Reading a minibinder interface through its side chains

How can a small protein grip a surface where charged and oily side chains lie close together? Covering nonpolar groups is usually favorable, but any charge or polar group buried along with them gives up water and needs a new partner. That is the problem a 64-residue minibinder faces on its target, a PRELI/MSF1 domain-containing protein from Herpotrichiellaceae.

Target sequence: MKIFSSSYTFDYSWEEVSTNNWRKYCPWNDKASHVLAVDTISRHIDPQTGILRTERLITCQQNAPKWILSILGGDTTSYVYEVSYVDPGSKKVTMCSTNMTWSNLLECRETVVYQPSSSDTKQKTEFKQQAKIVALCGGWQKIRSKIEDASIERFRENAARGREGFEMVLEMSRRVFGEERERLRAGLPVTV

Starting binder sequence: MKLTRKYIRLIKKKEKINIDEEEVLKAAKILKKGYGDLDEYDRSFFASQTAVDFYFDQLYFRRR

Modelled complex:
């Protein structure tokens, strides 16, 4: 078993981060090009709390090294199951995902949390990420450890690219809507 | 309510999406309750954007 952990601070409010989270896999985001499809299985808004629960199936291009594919058997797409909660009352986004592909040979579990940063609760958001990777295949402990090490390095690379892409999404949202939001606050028309 | 509908229409126009405004508005009303520590303009905007995206996240990707 190997564990990857990281944290990062976005210079955006929790509201900006939680709102734009749904756009991080959009087709124009070049940092998410390995994501081929996102399918929503279920959604629910709790009428008492406003908590959003979403289940998604994420289809990714399989980019594992050829030696891993030779051992685990495949070079096709992979599927990831995700459950997420957006709680505006506590200002917390929680996302939990697991691989559906190769699940009897390799287990990958990820947890992501977004909360306001203690350094600036109104303007900054803390991102915390943990991934747990377990090779379940038979064989020697050394081989399983090598599979886990390779998988964690790939996860680290994808995570860094994912954060970069999300920064671009957040910047674009501010740019696109900023002027119109200010006009509405000032009582000015925002029509074309 | 009037402000929330204005934001929904703004987002629809900027994103060039066609969605049932009444269904999005119902969701935005519920979501606004959760943003209780924001002023009305910010609550209305973030609730509207979240509600639109909640209904449209499937349309950001073409179905396979």
């Amino acid at each position: 078993m190997k564990i990857f952990s990281s944290s990062y601070t976005f210079d955006y409010s929790w509201e900006e981060v939680s709102t734009n989270n749904w756009r991080k896999y959009c087709p124009w985001n070049d940092k998410a090009s390995h994501v081929l499809a996102v399918d929503t299985i279920s959604r629910h808004i709790d009428p008492q709390t406003g908590i959003l629960r979403t289940e998604r199936l994420i289809t990714c291009q399989q980019n594992a090294p050829k030696w891993i594919l030779s051992i685990l058997g495949g070079d096709t797409t992979s599927y990831v199951y995700e459950v997420s909660y957006v709680d505006p009352g506590s200002k917390k986004v929680t996302m939990c995902s697991t691989n559906m592909t190769w699940s009897n040979l390799l287990e990958c579990r990820e947890t992501v949390v977004y909360q306001p940063s203690s350094s600036d609760t109104k303007q900054k958001t803390e991102f915390k990420q943990q991934a747990k990777i377990v090779a379940l295949c038979g064989g020697w402990q050394k081989i399983r450890s090598k599979i886990e090490d390779a998988s964690i390095e790939r996860f680290r690379e994808n995570a860094a690219r994912g954060r970069e892409g999300f920064e671009m999404v957040l910047e674009m949202s501010r740019r696109v809507f900023g002027e119109e939001r200010e006009r509405l606050r000032a009582g000015l028309p925002v029509t074309v | 309510m009037k402000l929330t509908r204005k934001y929904i229409r703004l987002i629809k126009k900027k994103e060039k999406i066609n969605i049932d405004e009444e269904e999005v508005l119902k969701a935005a009303k519920i979501l606004k309750k959760g943003y209780g520590d924001l002023d009305e303009y910010d609550r209305s905007f973030f609730a509207s954007q979240t509600a639109v995206d909640f209904y449209f996240d499937q349309l950001y990707f073409r179905r396979r």

All structures here, and the effect of every swap, are computed predictions rather than measurements. Swaps are always in the binder, and each design is built on, and compared with, the best design so far.

Design 1 makes G34R and Y55L. Gly34, in the binder's second helix, grazes target Thr49, Pro88 and Gly89, while Tyr55, in the third helix, brushes target Arg43. Does this pair weaken or strengthen the association?

Prediction: It weakens it greatly. The binder cannot be placed reliably, so its new contacts are unknown. Arginine may fit poorly against the target's loops, or position 55 may need a ring.

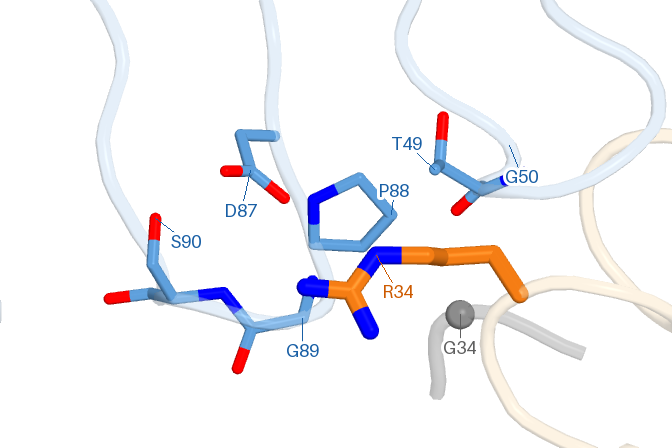
G34R laid onto the earlier pose near target Thr49, Pro88 and Gly89, with the old residue gray, the new one orange and the target's residues blue. In every panel, a dashed line is a polar contact in that particular model; a bond that most other predictions lack is treated as absent in the text.

Design 2 makes I30Y and F46I. Ile30, in the second helix, rests on target Ile45 and Pro47, and Phe46, in the third, lies against target Glu15, Glu16 and Arg181. For binding, is this an upgrade or a downgrade?

Prediction: A steep downgrade, with no trustworthy bound arrangement. Tyrosine may crowd a nonpolar patch, or isoleucine may cover the target's long side chains less well than a flat ring.

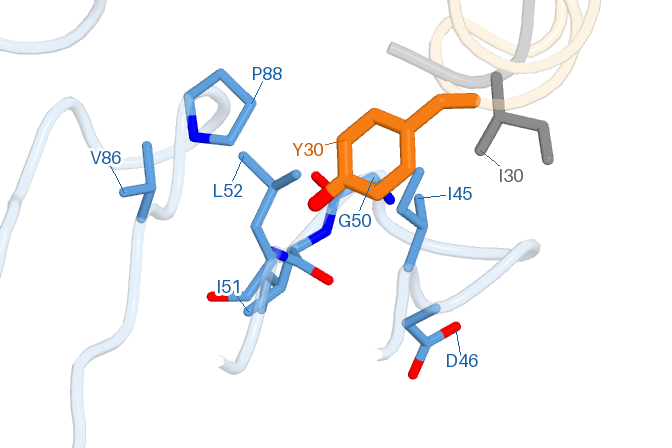
I30Y laid onto the earlier pose near target Ile45, Leu52 and Pro88.

Design 3 makes D37R and R64N. Asp37, in a binder loop, forms a salt bridge with target Lys91 but sits near the like charge of Glu15. Arg64, ending the binder's tail, touches target Ala37 and pairs with target Asp39. Is this variant at least as good as the best design so far?

Prediction: No, it falls short. Neither new residue holds a steady contact, and binder Thr50 loses its hydrogen bond to target Thr19. The lost salt bridges probably outweigh contacts gained elsewhere.

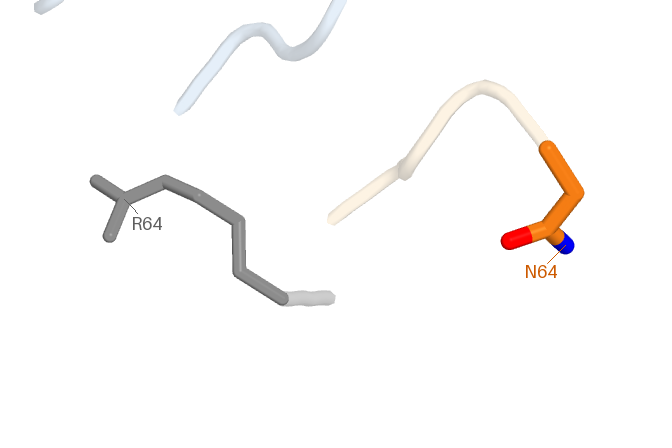
R64N, with the old binder laid onto the new pose and no target residue near enough to draw.

Design 4 makes G36K and Q49Y. Gly36, in a binder loop, has no steady partner, and Gln49, in the third helix, touches target Thr19. Do these swaps weaken or strengthen the association?

Prediction: They strengthen it, and both are carried forward. Tyr49 lies against target Thr19, Arg23 and Phe177 and hydrogen bonds to Asn20, Arg23 and Ser173. A ring tipped with a hydroxyl plausibly suits this partly oily, partly polar patch. Lys36 finds no partner, though an indirect contribution cannot be excluded.

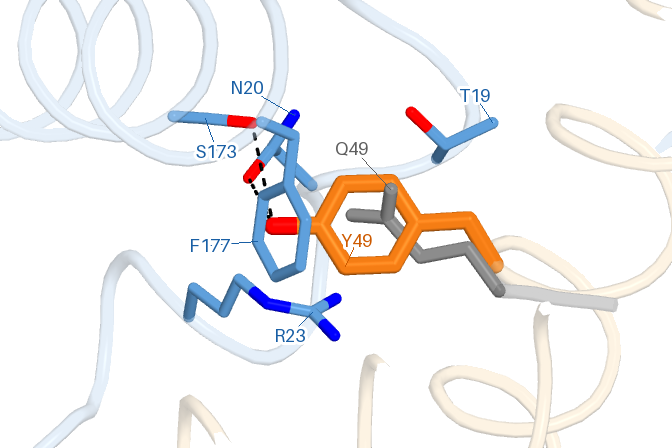
Q49Y among target Thr19, Asn20, Arg23, Ser173 and Phe177.

Design 5 makes G34S and D37K. Binder Gly34 skims target Pro88 and Gly89, and binder Asp37 pairs with target Lys91. Is this an upgrade or a downgrade?

Prediction: A severe downgrade. No dependable complex emerges. Lysine may turn the attraction to target Lys91 into repulsion, which would fit the setback with D37R, but serine could also be responsible.

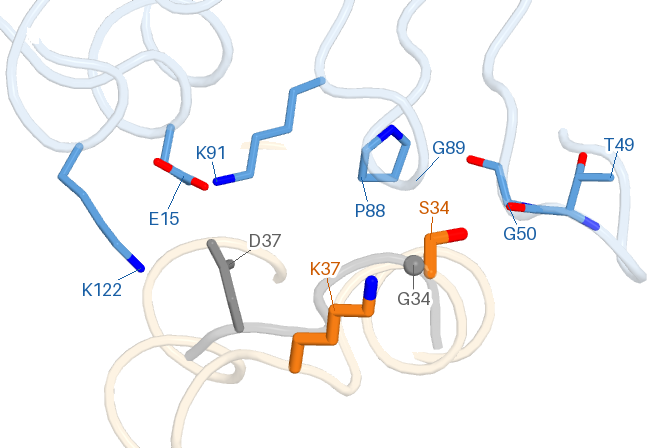
G34S and D37K laid onto the earlier pose near target Glu15, Pro88 and Lys91.

Design 6 makes G34Q and F56N. Gly34 again only skims target Pro88 and Gly89, while Phe56, just past the binder's third helix, rests on target Trp22 and Tyr25. Does this variant clear the bar set by the best design so far?

Prediction: Yes, and surpasses it, so both swaps stay. Gln34 hydrogen bonds to the backbone of target Gln48 and leans on Thr49 and Pro88. Asn56 has no steady contact, but binder Thr50 now meets target Trp22. Glutamine may have the reach and neutral polar tip these loops suit, although neither swap is tested alone.

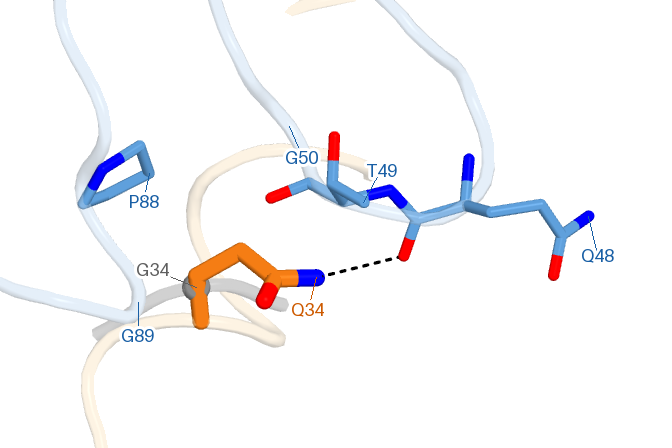
G34Q beside target Gln48, Thr49 and Pro88.

Design 7 makes Y7F and Y55A. Tyr7, in the binder's first helix, touches target Leu184, and binder Tyr55 now lies against target Arg43. Does this pair weaken or strengthen the association?

Prediction: It weakens it sharply. Phe7 keeps target Leu184 and adds Arg181, but Ala55 hardly reaches Arg43. The salt bridge from binder Lys14 to target Glu180 disappears, as does the hydrogen bond from binder Tyr49 to target Ser173. Removing the ring beside Arg43 seems the likelier cause.

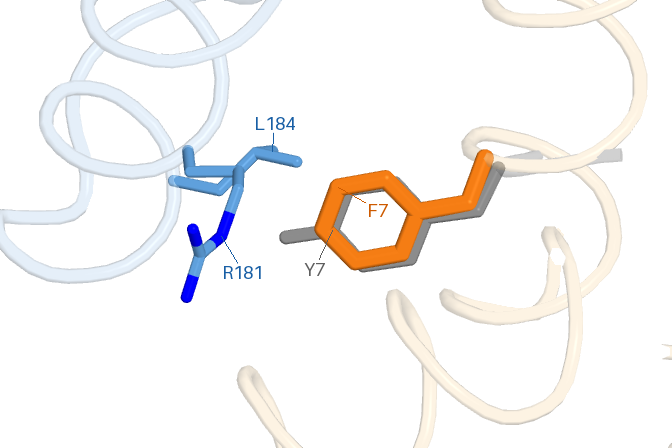
Y7F beside target Arg181 and Leu184.

Design 8 makes F45V and F54I, both in the third helix. Phe45 covers target Phe177 and Arg181. Phe54 nestles among target Trp22, Arg43, His44 and Leu52, its backbone hydrogen bonding to Arg43. Is this an upgrade or a downgrade?

Prediction: A large downgrade, with the binder's placement uncertain. Smaller, beta-branched residues probably fill these spaces poorly, and they may also strain the helix.

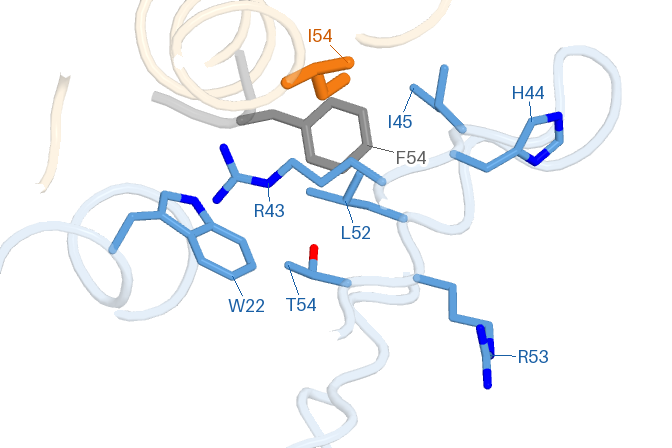
F54I among target Trp22, Arg43, His44 and Leu52.

Design 9 makes Y60F and R62Y in the tail. Tyr60 touches target Val38 and hydrogen bonds to target Arg56 and the Trp22 backbone. Binder Arg62 grazes target Leu36. Is this variant at least as good as the best design so far?

Prediction: Yes, it roughly matches it, but is not carried forward. Phe60 rests on target Trp22 and Val38. Tyr62 meets target Pro27 and Val35 and forms a backbone-to-backbone hydrogen bond with Ala37. These gains may simply offset the hydrogen bonds lost with the old hydroxyl.

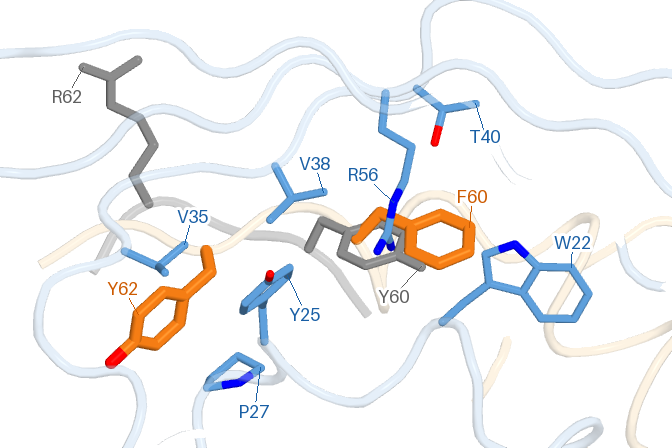
R62Y and Y60F near target Trp22, Pro27, Val35 and Val38.

Design 10 makes F54V and F61M. Binder Phe54 sits among target Trp22, Arg43, His44 and Leu52, and Phe61, in the tail, touches target Pro27. Do these swaps weaken or strengthen the association?

Prediction: They weaken it greatly. Val54 touches target Arg43 and Ile45 but loses Trp22, His44 and Leu52, while Met61 shifts to target Val38. Valine is probably too short to span the space the ring occupies.

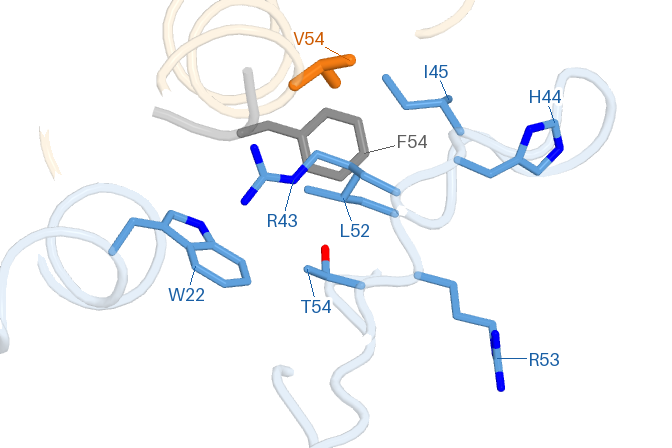
F54V among target Trp22, Arg43, Ile45 and Leu52.

Design 11 makes D39Y and F54Y. Binder Asp39, in the loop before the third helix, pairs with target Arg185, and binder Phe54 contacts target Trp22, Arg43, His44 and Leu52. Is this an upgrade or a downgrade?

Prediction: A major downgrade, leaving no credible complex to inspect. Tyrosine cannot supply the charge that pairs with Arg185, and an added hydroxyl at position 54 may lack room or a partner.

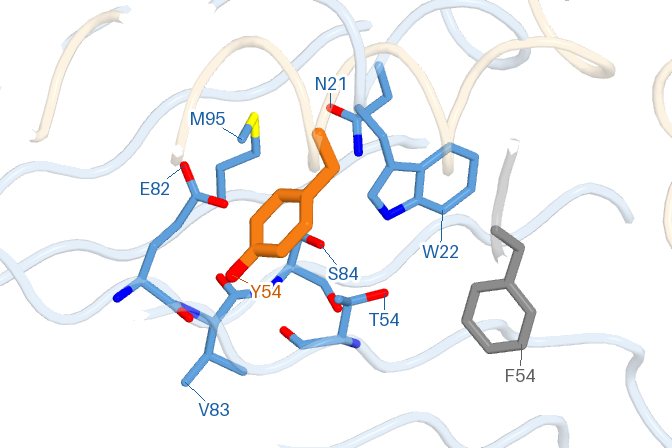
F54Y laid onto the earlier pose near target Trp22, Thr54 and Ser84.

Design 12 makes E15L and D53N. Binder Glu15, in the first helix, and Asp53, in the third, both form salt bridges with target Arg23. The glutamate also touches target Phe177, and the aspartate target Trp22. Does this variant measure up to the best design so far?

Prediction: Yes, and surpasses it, so both swaps are kept. Leu15 lies on target Phe177. Asn53 stays against target Trp22 and Arg23 and hydrogen bonds to the backbone of Thr19, which binder Thr50 now also engages. Neutral groups may cost less to bury here, enough to outweigh the salt bridges.

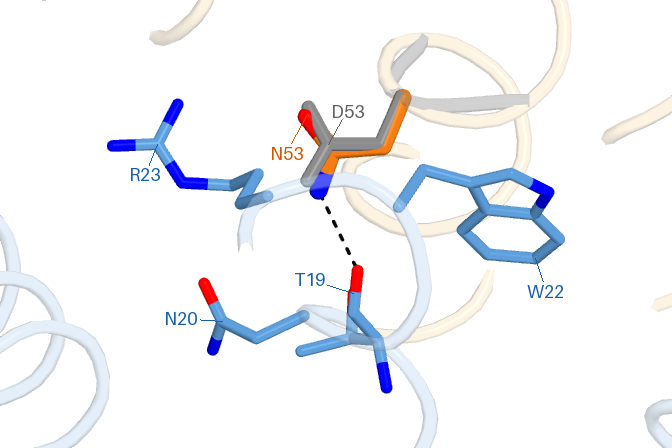
D53N beside target Thr19, Asn20, Trp22 and Arg23.

Design 13 makes Y41W and N53T in the third helix. Tyr41 rests on target Leu184 and Arg185, while Asn53 bonds to the target's Thr19 backbone and touches Trp22 and Arg23. Does this pair weaken or strengthen the association?

Prediction: It weakens it severely, and the binder has no reliable position. Threonine may be too short to keep the hydrogen bond, or tryptophan too bulky for its place.

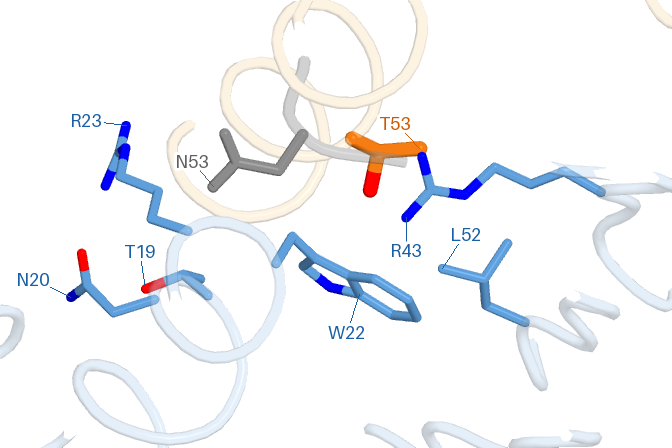
N53T near target Thr19, Trp22 and Arg23.

Design 14 makes Y55W and R63N. Binder Tyr55 lies against target Arg43, and Arg63, in the tail, against target Leu36. Is this an upgrade or a downgrade?

Prediction: Neither; it is a sideways move and is set aside. Trp55 keeps the contact with target Arg43, while Asn63 only brushes Leu36. Another ring apparently serves at position 55, and the tail contact seems to matter little.

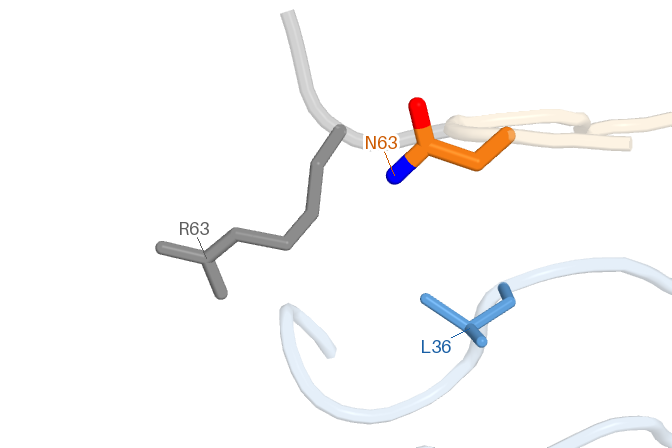
R63N beside target Leu36, with the old binder laid onto the new pose.

Design 15 makes Y55F and F61I. Binder Tyr55 touches target Arg43, and binder Phe61 now covers target Tyr25, Cys26 and Pro27. Is this variant at least as good as the best design so far?

Prediction: Yes, it about matches it, without replacing it. Phe55 still rests on target Arg43, suggesting the hydroxyl is dispensable. Ile61 scarcely reaches target Pro27, so the ring there appears optional, which points toward F54V as the trouble in design 10.

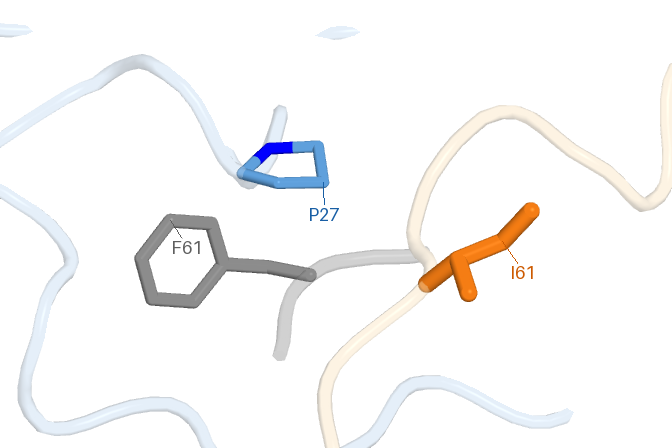
F61I beside target Pro27, with the old binder laid onto the new pose.

Design 16 makes Q34Y and N53F. Binder Gln34 leans on target Thr49 and Pro88, and binder Asn53 bonds to the target's Thr19 backbone beside Trp22 and Arg23. Do these swaps weaken or strengthen the association?

Prediction: They weaken it greatly. Tyr34 keeps both neighbors, adds target Gly50 and bonds to the Gln48 backbone, but binder Ile30 loses target Ile45. Phe53 still touches target Trp22 and Arg23, yet the hydrogen bonds to Thr19 from binder position 53 and the Thr50 backbone vanish. The rings may displace nearby residues and leave polar groups unpaired.

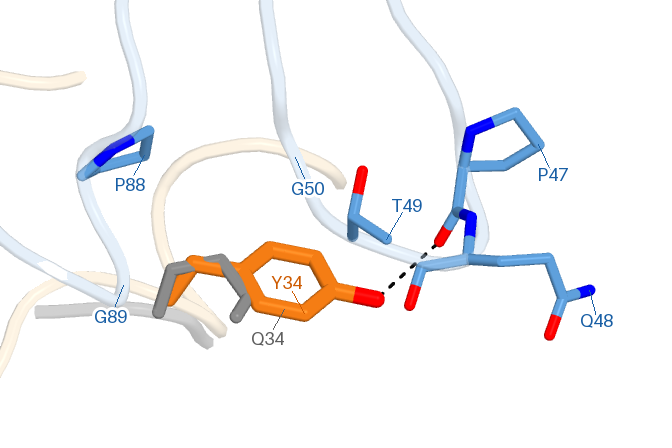
Q34Y beside target Gln48, Thr49, Gly50 and Pro88.

The best overall is design 12, which carries E15L, G34Q, G36K, Q49Y, D53N and F56N and is predicted to bind far better than the start.

Final binder sequence: MKLTRKYIRLIKKKLKINIDEEEVLKAAKILKKQYKDLDEYDRSFFASYTAVNFYNDQLYFRRR

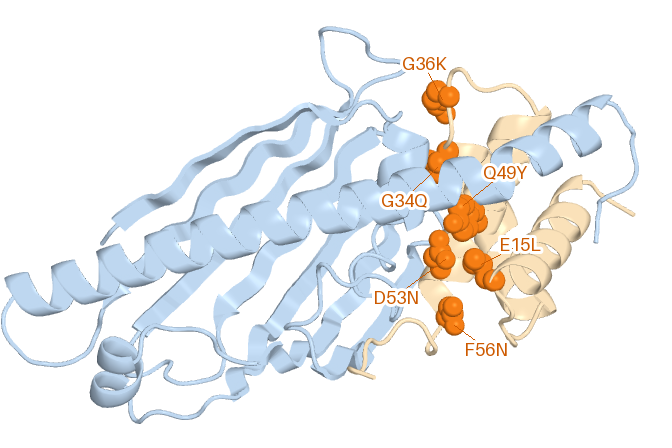
The final complex, with the target pale blue, the binder pale orange and side chains that differ from the start as orange spheres.

What does this target want from a binder? The predictions favor an aromatic face on the third helix: Phe45 and Phe46 against target Arg181 and its neighbors, Tyr49 between target Thr19, Ser173 and Phe177, Phe54 beside target Trp22 and Leu52, and an aromatic ring at position 55 against target Arg43. Around that face they favor neutral amides at binder positions 34 and 53, leucine at 15, and the retained nonpolar pair Ile30 and Leu31. The modelled complex also keeps salt bridges from binder Asp39 and Asp42 to target Arg185, and from binder Lys14 to target Glu180.

The predictions disfavor designs that shrink the core rings, add a hydroxyl at binder position 54, put a positive charge at 37, or replace the amides at 34 and 53, while positions 60 to 63 appear more forgiving. Because every swap comes with a partner, each single-position preference remains an inference.